The target is a cupin from Halieaceae: MRAFASSFDTNDIEWHHIKGEPGDAYNLDYEYSLLGYDLGAGKLDMMMRFRPGGGYCEPHSHIAATSIMILQGEQHLEEQLPDGGVKKIVRKAGEYALTGRDALPHLETGGPDGAVILLSLQTDTGILFEAFDPTFNKLFDFSIEDMVERWEGR

The starting design is a 69-residue minibinder: SIIEVPPGFKPSPNYEKFVLQLELFAILNQNPTIEELKKYKEYFSKADLSEKNKKFASEVLDKRIKELS

The site combines a short target helix carrying F4 and S7, a loop running from F8 to E14, and neighboring strands that include residues S33 to D38. Hydrophobic target side chains such as F8, L35 and M47 share this surface with the acidic D9, D12 and D45.

All structures and binding effects here are model predictions, so experiments might disagree. Each mutant alters the binder and is compared with the parent sequence, the best design so far.

## Mutant 1

What does F9W+Q21N+F25I+N29G do to the predicted strength of the complex? The binder's loop residue F9 rests on target G36 and Y37. In its first helix, Q21 meets target F8 and D9, F25 touches target F4, and N29 has no lasting contact.

Result: Nothing notable. W9 adds target K43 and D45, and I25 adds target S7 and F8, but the broader contact brings no net gain. The parent sequence stays.

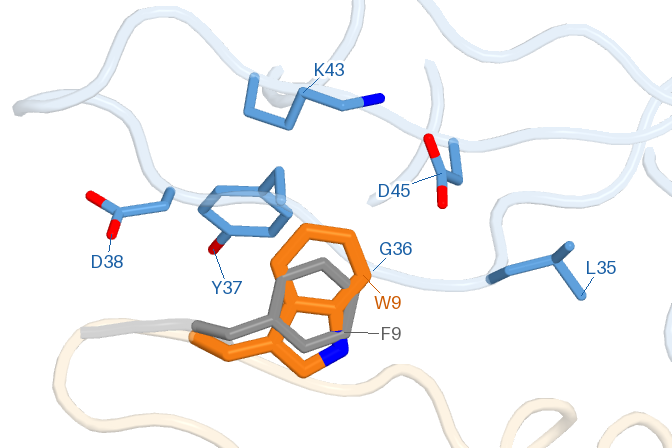
F9W near target Y37, K43 and D45, with the old side chain gray, the new one orange and target residues blue. Dashes in these pictures mark polar contacts in a single prediction; some don't hold up in repeat predictions, and the text doesn't count them.

## Mutant 2

Does F9Y+F25I cost any predicted binding? Binder F9 lies against target G36 and Y37, and F25 against target F4.

Result: No, predicted binding improves, and both mutations carry forward. Y9 keeps the ring contacts and hydrogen-bonds to target D45, while I25 touches target F4 and S7. The new hydroxyl is a plausible contributor, though neither mutation is tested alone.

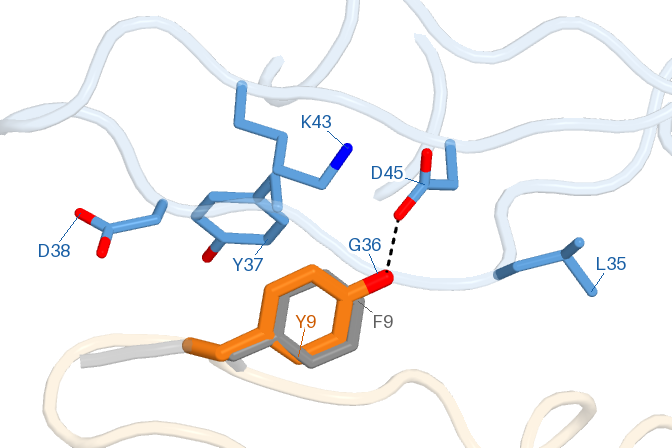
F9Y beside target G36, Y37 and D45.

## Mutant 3

Is K10R+F18L+I25K+F56N predicted to be affinity-enhancing, affinity-reducing or neutral? Binder K10 pairs its backbone with target Y37, and first-helix F18 nestles among target F8, L35, M47 and L118. I25 meets target F4 and S7, and third-helix F56 meets target D9.

Result: Strongly affinity-reducing in the model. R10 keeps the backbone bond, but L18 reaches only target F8 and I13, K25 just grazes target S7, and N56 loses contact. Binder K17 also loses its salt bridge to target D9. Thinner hydrophobic packing is a likely cause.

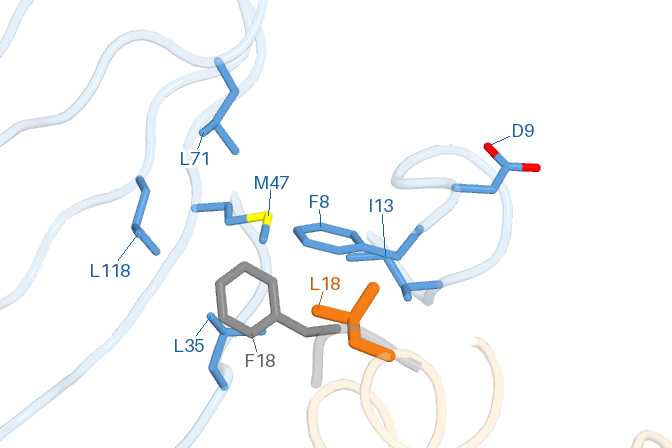
F18L among target F8, I13, L35 and M47.

## Mutant 4

What is the binding outcome of K17R+L22I? In the binder's first helix, K17 forms a salt bridge with target D9 and a hydrogen bond to the target N11 backbone, while L22 touches target F4.

Result: No meaningful shift is predicted, so the parent sequence stays. R17 pairs with target D12 instead, and I22 adds target F8. Gains and losses may cancel.

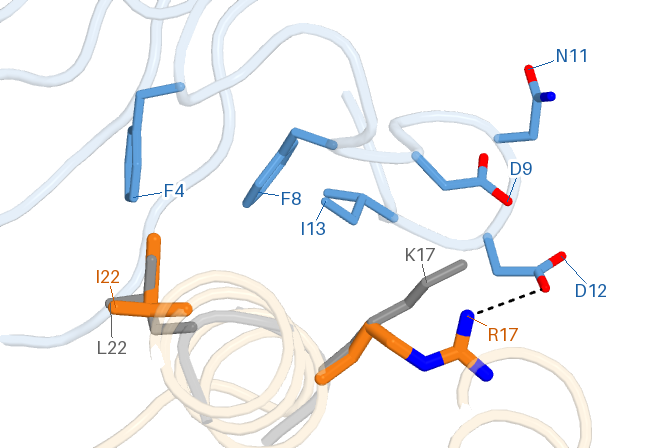
K17R+L22I with target F4, F8, D9 and D12.

## Mutant 5

How does F18L+Q21E rate as a modification? Binder F18 covers the hydrophobic patch around target L35 and M47, and Q21 hydrogen-bonds to the backbone of target D9.

Result: Most likely very harmful to predicted binding. The model cannot place the binder reliably, so new contacts are unknown. Leucine may fit the patch poorly, and glutamate would bring a negative charge close to the target's acidic D9.

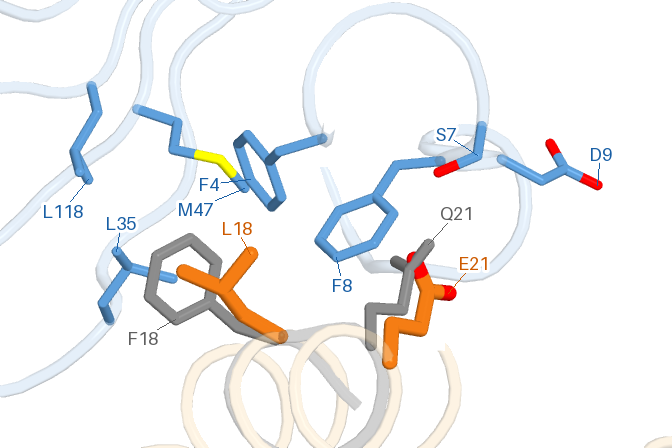
F18L+Q21E with target F8, D9, L35 and M47.

## Mutant 6

Which is predicted to bind more strongly, Y9H+I25V or the parent sequence? Binder Y9 hydrogen-bonds to target D45, and I25 sits against target F4 and S7.

Result: The parent sequence, by a wide predicted margin. The mutant has no dependable docked position. Both replacements are smaller and might fall short of their partners, but there are no contacts to confirm that.

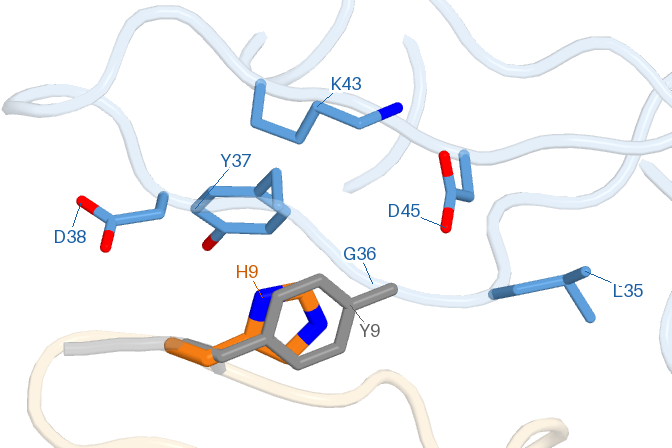
Y9H near target G36, Y37 and D45.

## Mutant 7

What does Y9H+F18L+L22K+F56L do to the computed strength of the complex? Binder Y9 bonds to target D45, F18 covers the patch around target M47, L22 touches target F4, and F56 touches target D9.

Result: It greatly weakens the modelled complex, leaving its geometry uncertain. Y9H and F18L have both appeared in losing mutants, and K22 would put a charge beside a hydrophobic ring. The blame cannot be divided among the four.

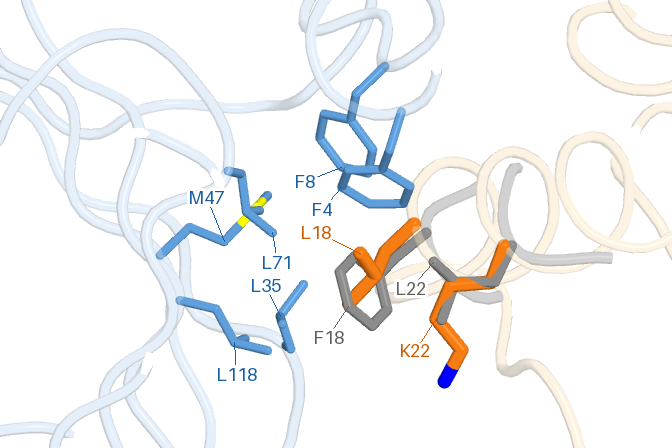
F18L+L22K laid onto the parent sequence's pose, near target F4, F8, L35 and M47.

## Mutant 8

Is F18V+Q21N expected to cost any binding? Binder F18 contacts target F8, L35, M47 and L118, while Q21 lies against target F8 and D9.

Result: No, it gains predicted binding and becomes the parent sequence. V18 trades target L118 for I13, and N21 keeps the hydrogen bond to the target D9 backbone. Binder L22 and I25 now also reach target F8. The smaller pair may let the helix settle more snugly, though their separate roles are unknown.

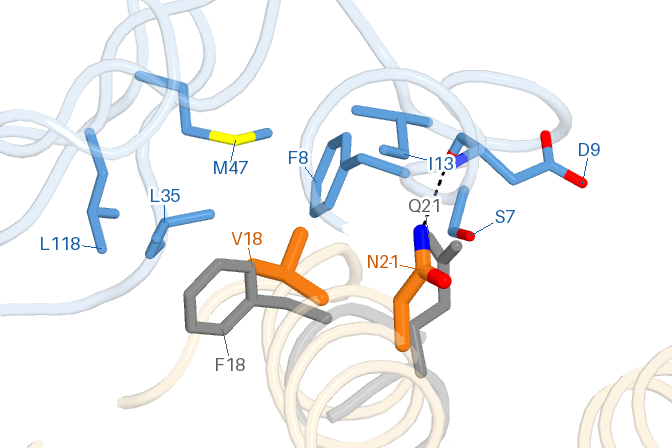
F18V+Q21N with target F8, D9, I13, L35 and M47.

## Mutant 9

Does S12L+K17M+L22M+I25L enhance modelled affinity, reduce it or leave it alone? Binder loop residue S12 hydrogen-bonds to the backbone of target L34 and L35, and K17 to that of target N11. L22 and I25 both touch target F4 and F8.

Result: Predicted affinity drops sharply. L12 gains packing along the target strand but cannot make serine's side-chain hydrogen bonds. M17 loses its bond too, and M22 and L25 let go of target F8. The added packing probably cannot repay these losses.

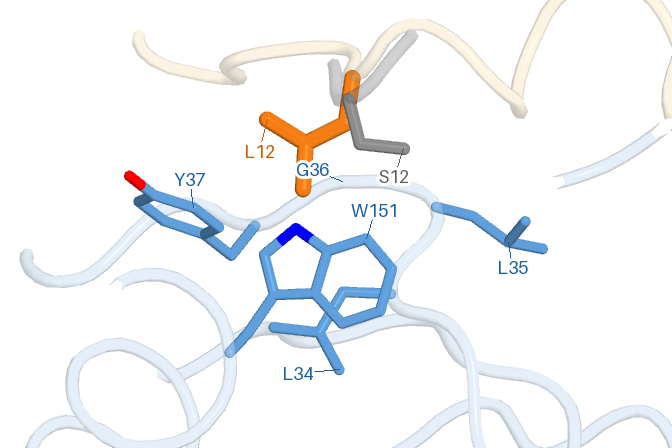
S12L against target L34, L35, G36 and Y37.

## Mutant 10

What happens to binding with K10A+K17L+L22F+I25A? Binder K10 pairs with target Y37, K17 bonds to target N11, and L22 and I25 share target F4 and F8.

Result: A large predicted reduction. A10 preserves the backbone pairing, but L17 loses the hydrogen bond. F22 contacts target F8, L71 and L118, while A25 only brushes target S7. Neither now holds target F4, which may explain part of the drop.

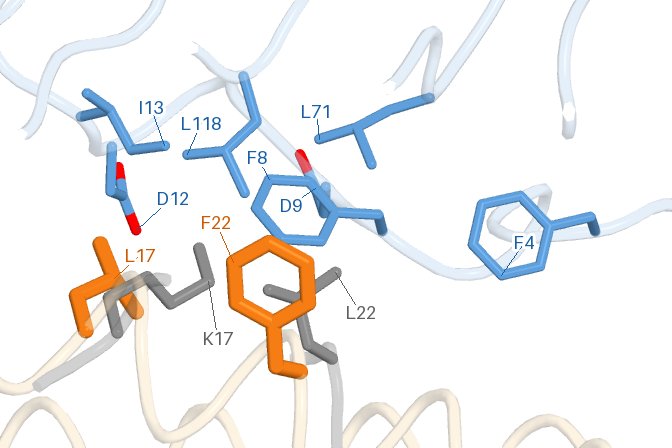
K17L+L22F with target F4, F8, I13 and L71.

## Mutant 11

Is Y15R+V18L a helpful modification? Y15, early in the binder's first helix, leans on target L35, and V18 touches target F8, I13, L35 and M47.

Result: Harmful, most likely, going by the prediction. R15 still meets target L35, but L18 loses target I13 and M47, and binder S12 loses a hydrogen bond to target L35. Since both larger phenylalanine and smaller valine work at position 18, any problem with leucine is probably one of shape.

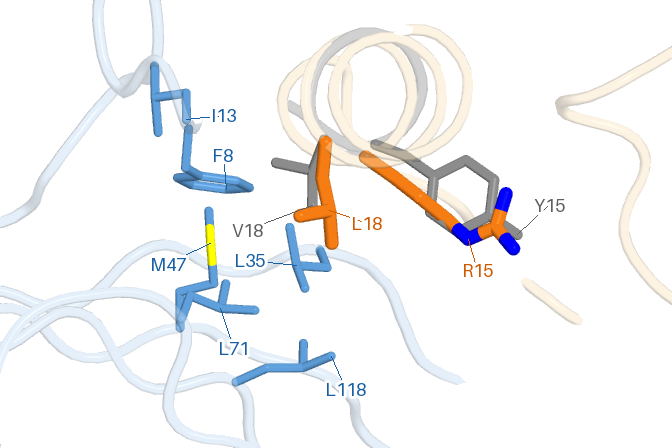
Y15R+V18L with target F8, I13, L35 and M47.

## Mutant 12

Which is expected to hold the target better, G8K+I25W or the parent sequence? Binder loop residue G8 skims target Y37 and D38, while I25 contacts target F4, S7 and F8.

Result: The parent sequence is predicted to bind far more strongly. K8 stays peripheral. W25 touches target F4 and L71 and bonds to the F4 backbone, but binder Y15 loses target L35 and V18 loses target F8. The bulky ring may shift the whole helix.

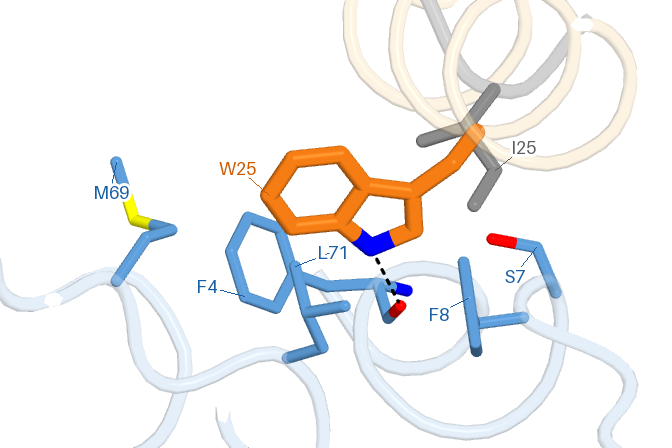
I25W near target F4, S7, F8 and L71.

## Mutant 13

How does L22A+F56K change the predicted strength of the complex? Binder L22 rests on target F4 and F8, and F56 on target D9.

Result: The computed complex is much weaker, despite a new salt bridge from K56 to target D12. A22 loses target F8, and binder V18 loses target I13 and L35. A charge pair apparently cannot offset the loosened hydrophobic center.

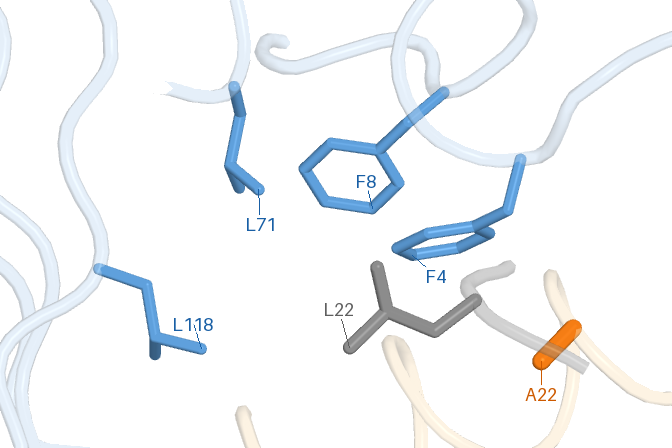
L22A beside target F4, F8, L71 and L118.

## Mutant 14

Is there a binding cost to Y9F+K17R+N21M+I25V? Binder Y9, K17 and N21 hydrogen-bond to target D45, N11 and D9 respectively, and I25 touches target F4, S7 and F8.

Result: Yes, a large predicted one. Those hydrogen bonds disappear, although R17 forms a salt bridge with target D12. Binder positions 18, 22 and 25 also lose target F8. Polar and hydrophobic losses probably both contribute.

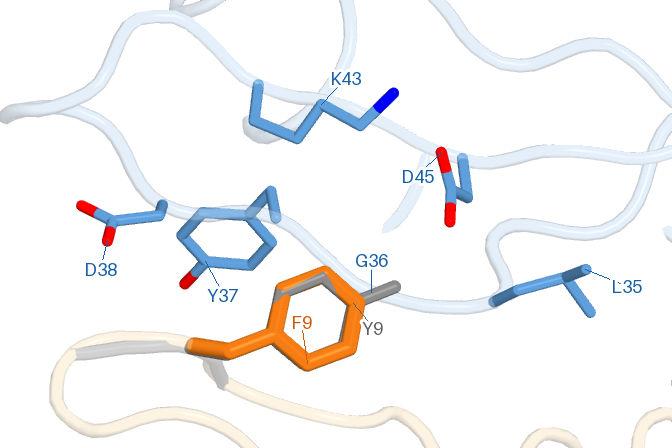
Y9F near target G36, Y37 and D45.

## Mutant 15

How should Y15E+V18T be classed for computed affinity? Binder Y15 and V18 both touch target L35, and V18 also meets target F8, I13 and M47.

Result: Strongly affinity-reducing in the prediction, with no trustworthy bound arrangement. Threonine resembles valine in shape but carries a hydroxyl, and glutamate is charged. Burying such groups against hydrophobic side chains is likely costly.

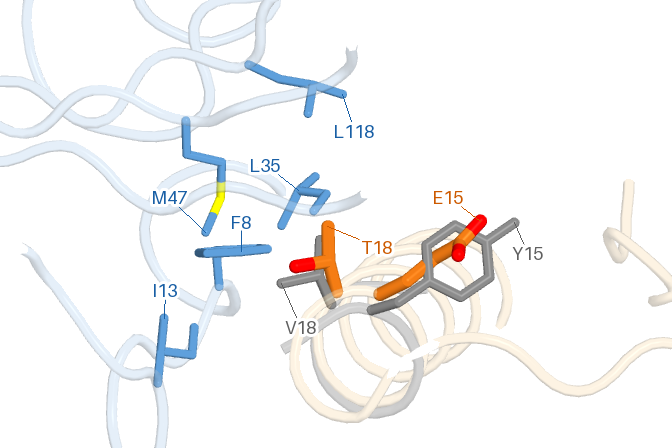
Y15E+V18T laid onto the parent sequence's pose, near target I13, L35 and M47.

## Mutant 16

What is the binding outcome of Y9F+Y15L? Binder Y9 contacts target G36, Y37 and D45, and Y15 lies on target L35.

Result: A predicted reduction. L15 still touches target L35, whereas F9 loses the hydrogen bond to target D45. That fits a useful role for the hydroxyl, though losing the ring at position 15 could also matter.

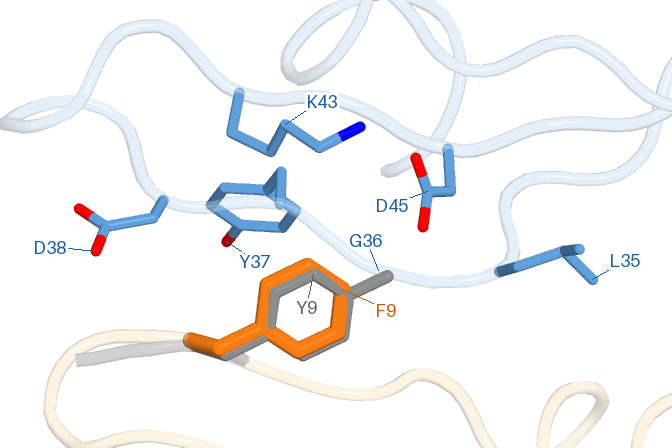
Y9F with target L35, Y37 and D45.

## Mutant 17

How does P13K+N14S+V19M+K39G rate as a modification? N14, at the start of the binder's first helix, touches target I13 and hydrogen-bonds to target S33 and the E14 backbone. Binder P13 (loop), V19 (first helix) and K39 (second helix) have no consistent target contact.

Result: Most likely beneficial to predicted binding, and all four carry forward. K13 now lies against target E14, while S14 keeps the bond to that residue's backbone but loses target S33. M19 and G39 stay off the interface. Lysine may suit the acidic neighborhood, but the contacts do not clearly explain the gain.

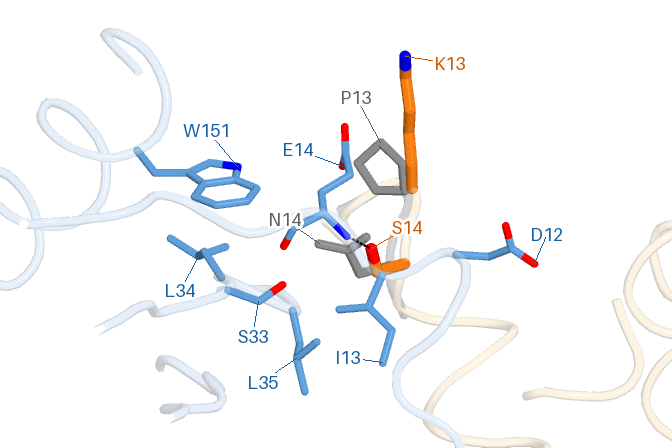
P13K+N14S with target I13, E14 and S33.

## What this target wants

The best design overall is mutant 17: SIIEVPPGYKPSKSYEKVMLNLELIAILNQNPTIEELKGYKEYFSKADLSEKNKKFASEVLDKRIKELS

It carries F9Y+P13K+N14S+F18V+V19M+Q21N+F25I+K39G. Its interface is modelled with confidence, and it is predicted to bind far better than the starting design.

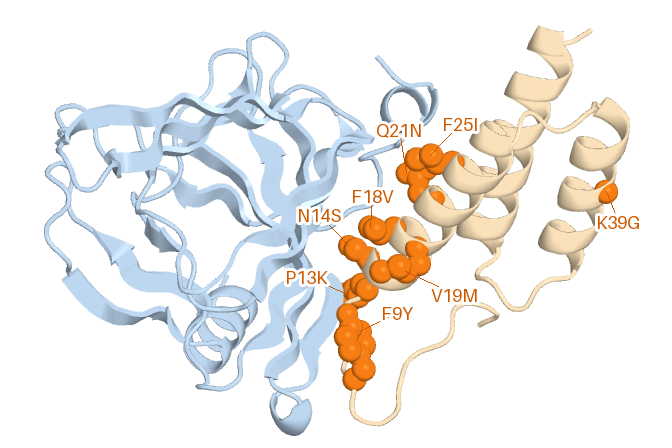
The final complex, with the target pale blue, the binder pale orange and side chains that differ from the start as orange spheres.

Every mutant combines several mutations, so preferences at single positions are inferences. At the center, the predictions favor moderately sized hydrophobic side chains on the binder's first helix: V18 against target I13, L35 and M47, and L22 and I25 around target F4 and F8. Isoleucine also appears tolerable at 22, and binder Y15 helps cover target L35.

Around that center, they favor well-placed polar groups. Binder Y9 reaches target D45, while S12, S14, K17 and N21 hydrogen-bond to the target backbone. Binder K13, K17 and K52 face the acidic target loop, where F56 also rests on target D9. Binder position 10 pairs with target Y37 through its backbone, a bond that survives each side chain tried.

The predictions disfavor combinations that put leucine at 18, introduce charged or polar groups at 15, 18, 22 or 25, shrink 22 or 25, or place tryptophan at 25. Nor do they reward extra contacts or a new salt bridge when the central hydrophobic packing is lost in exchange.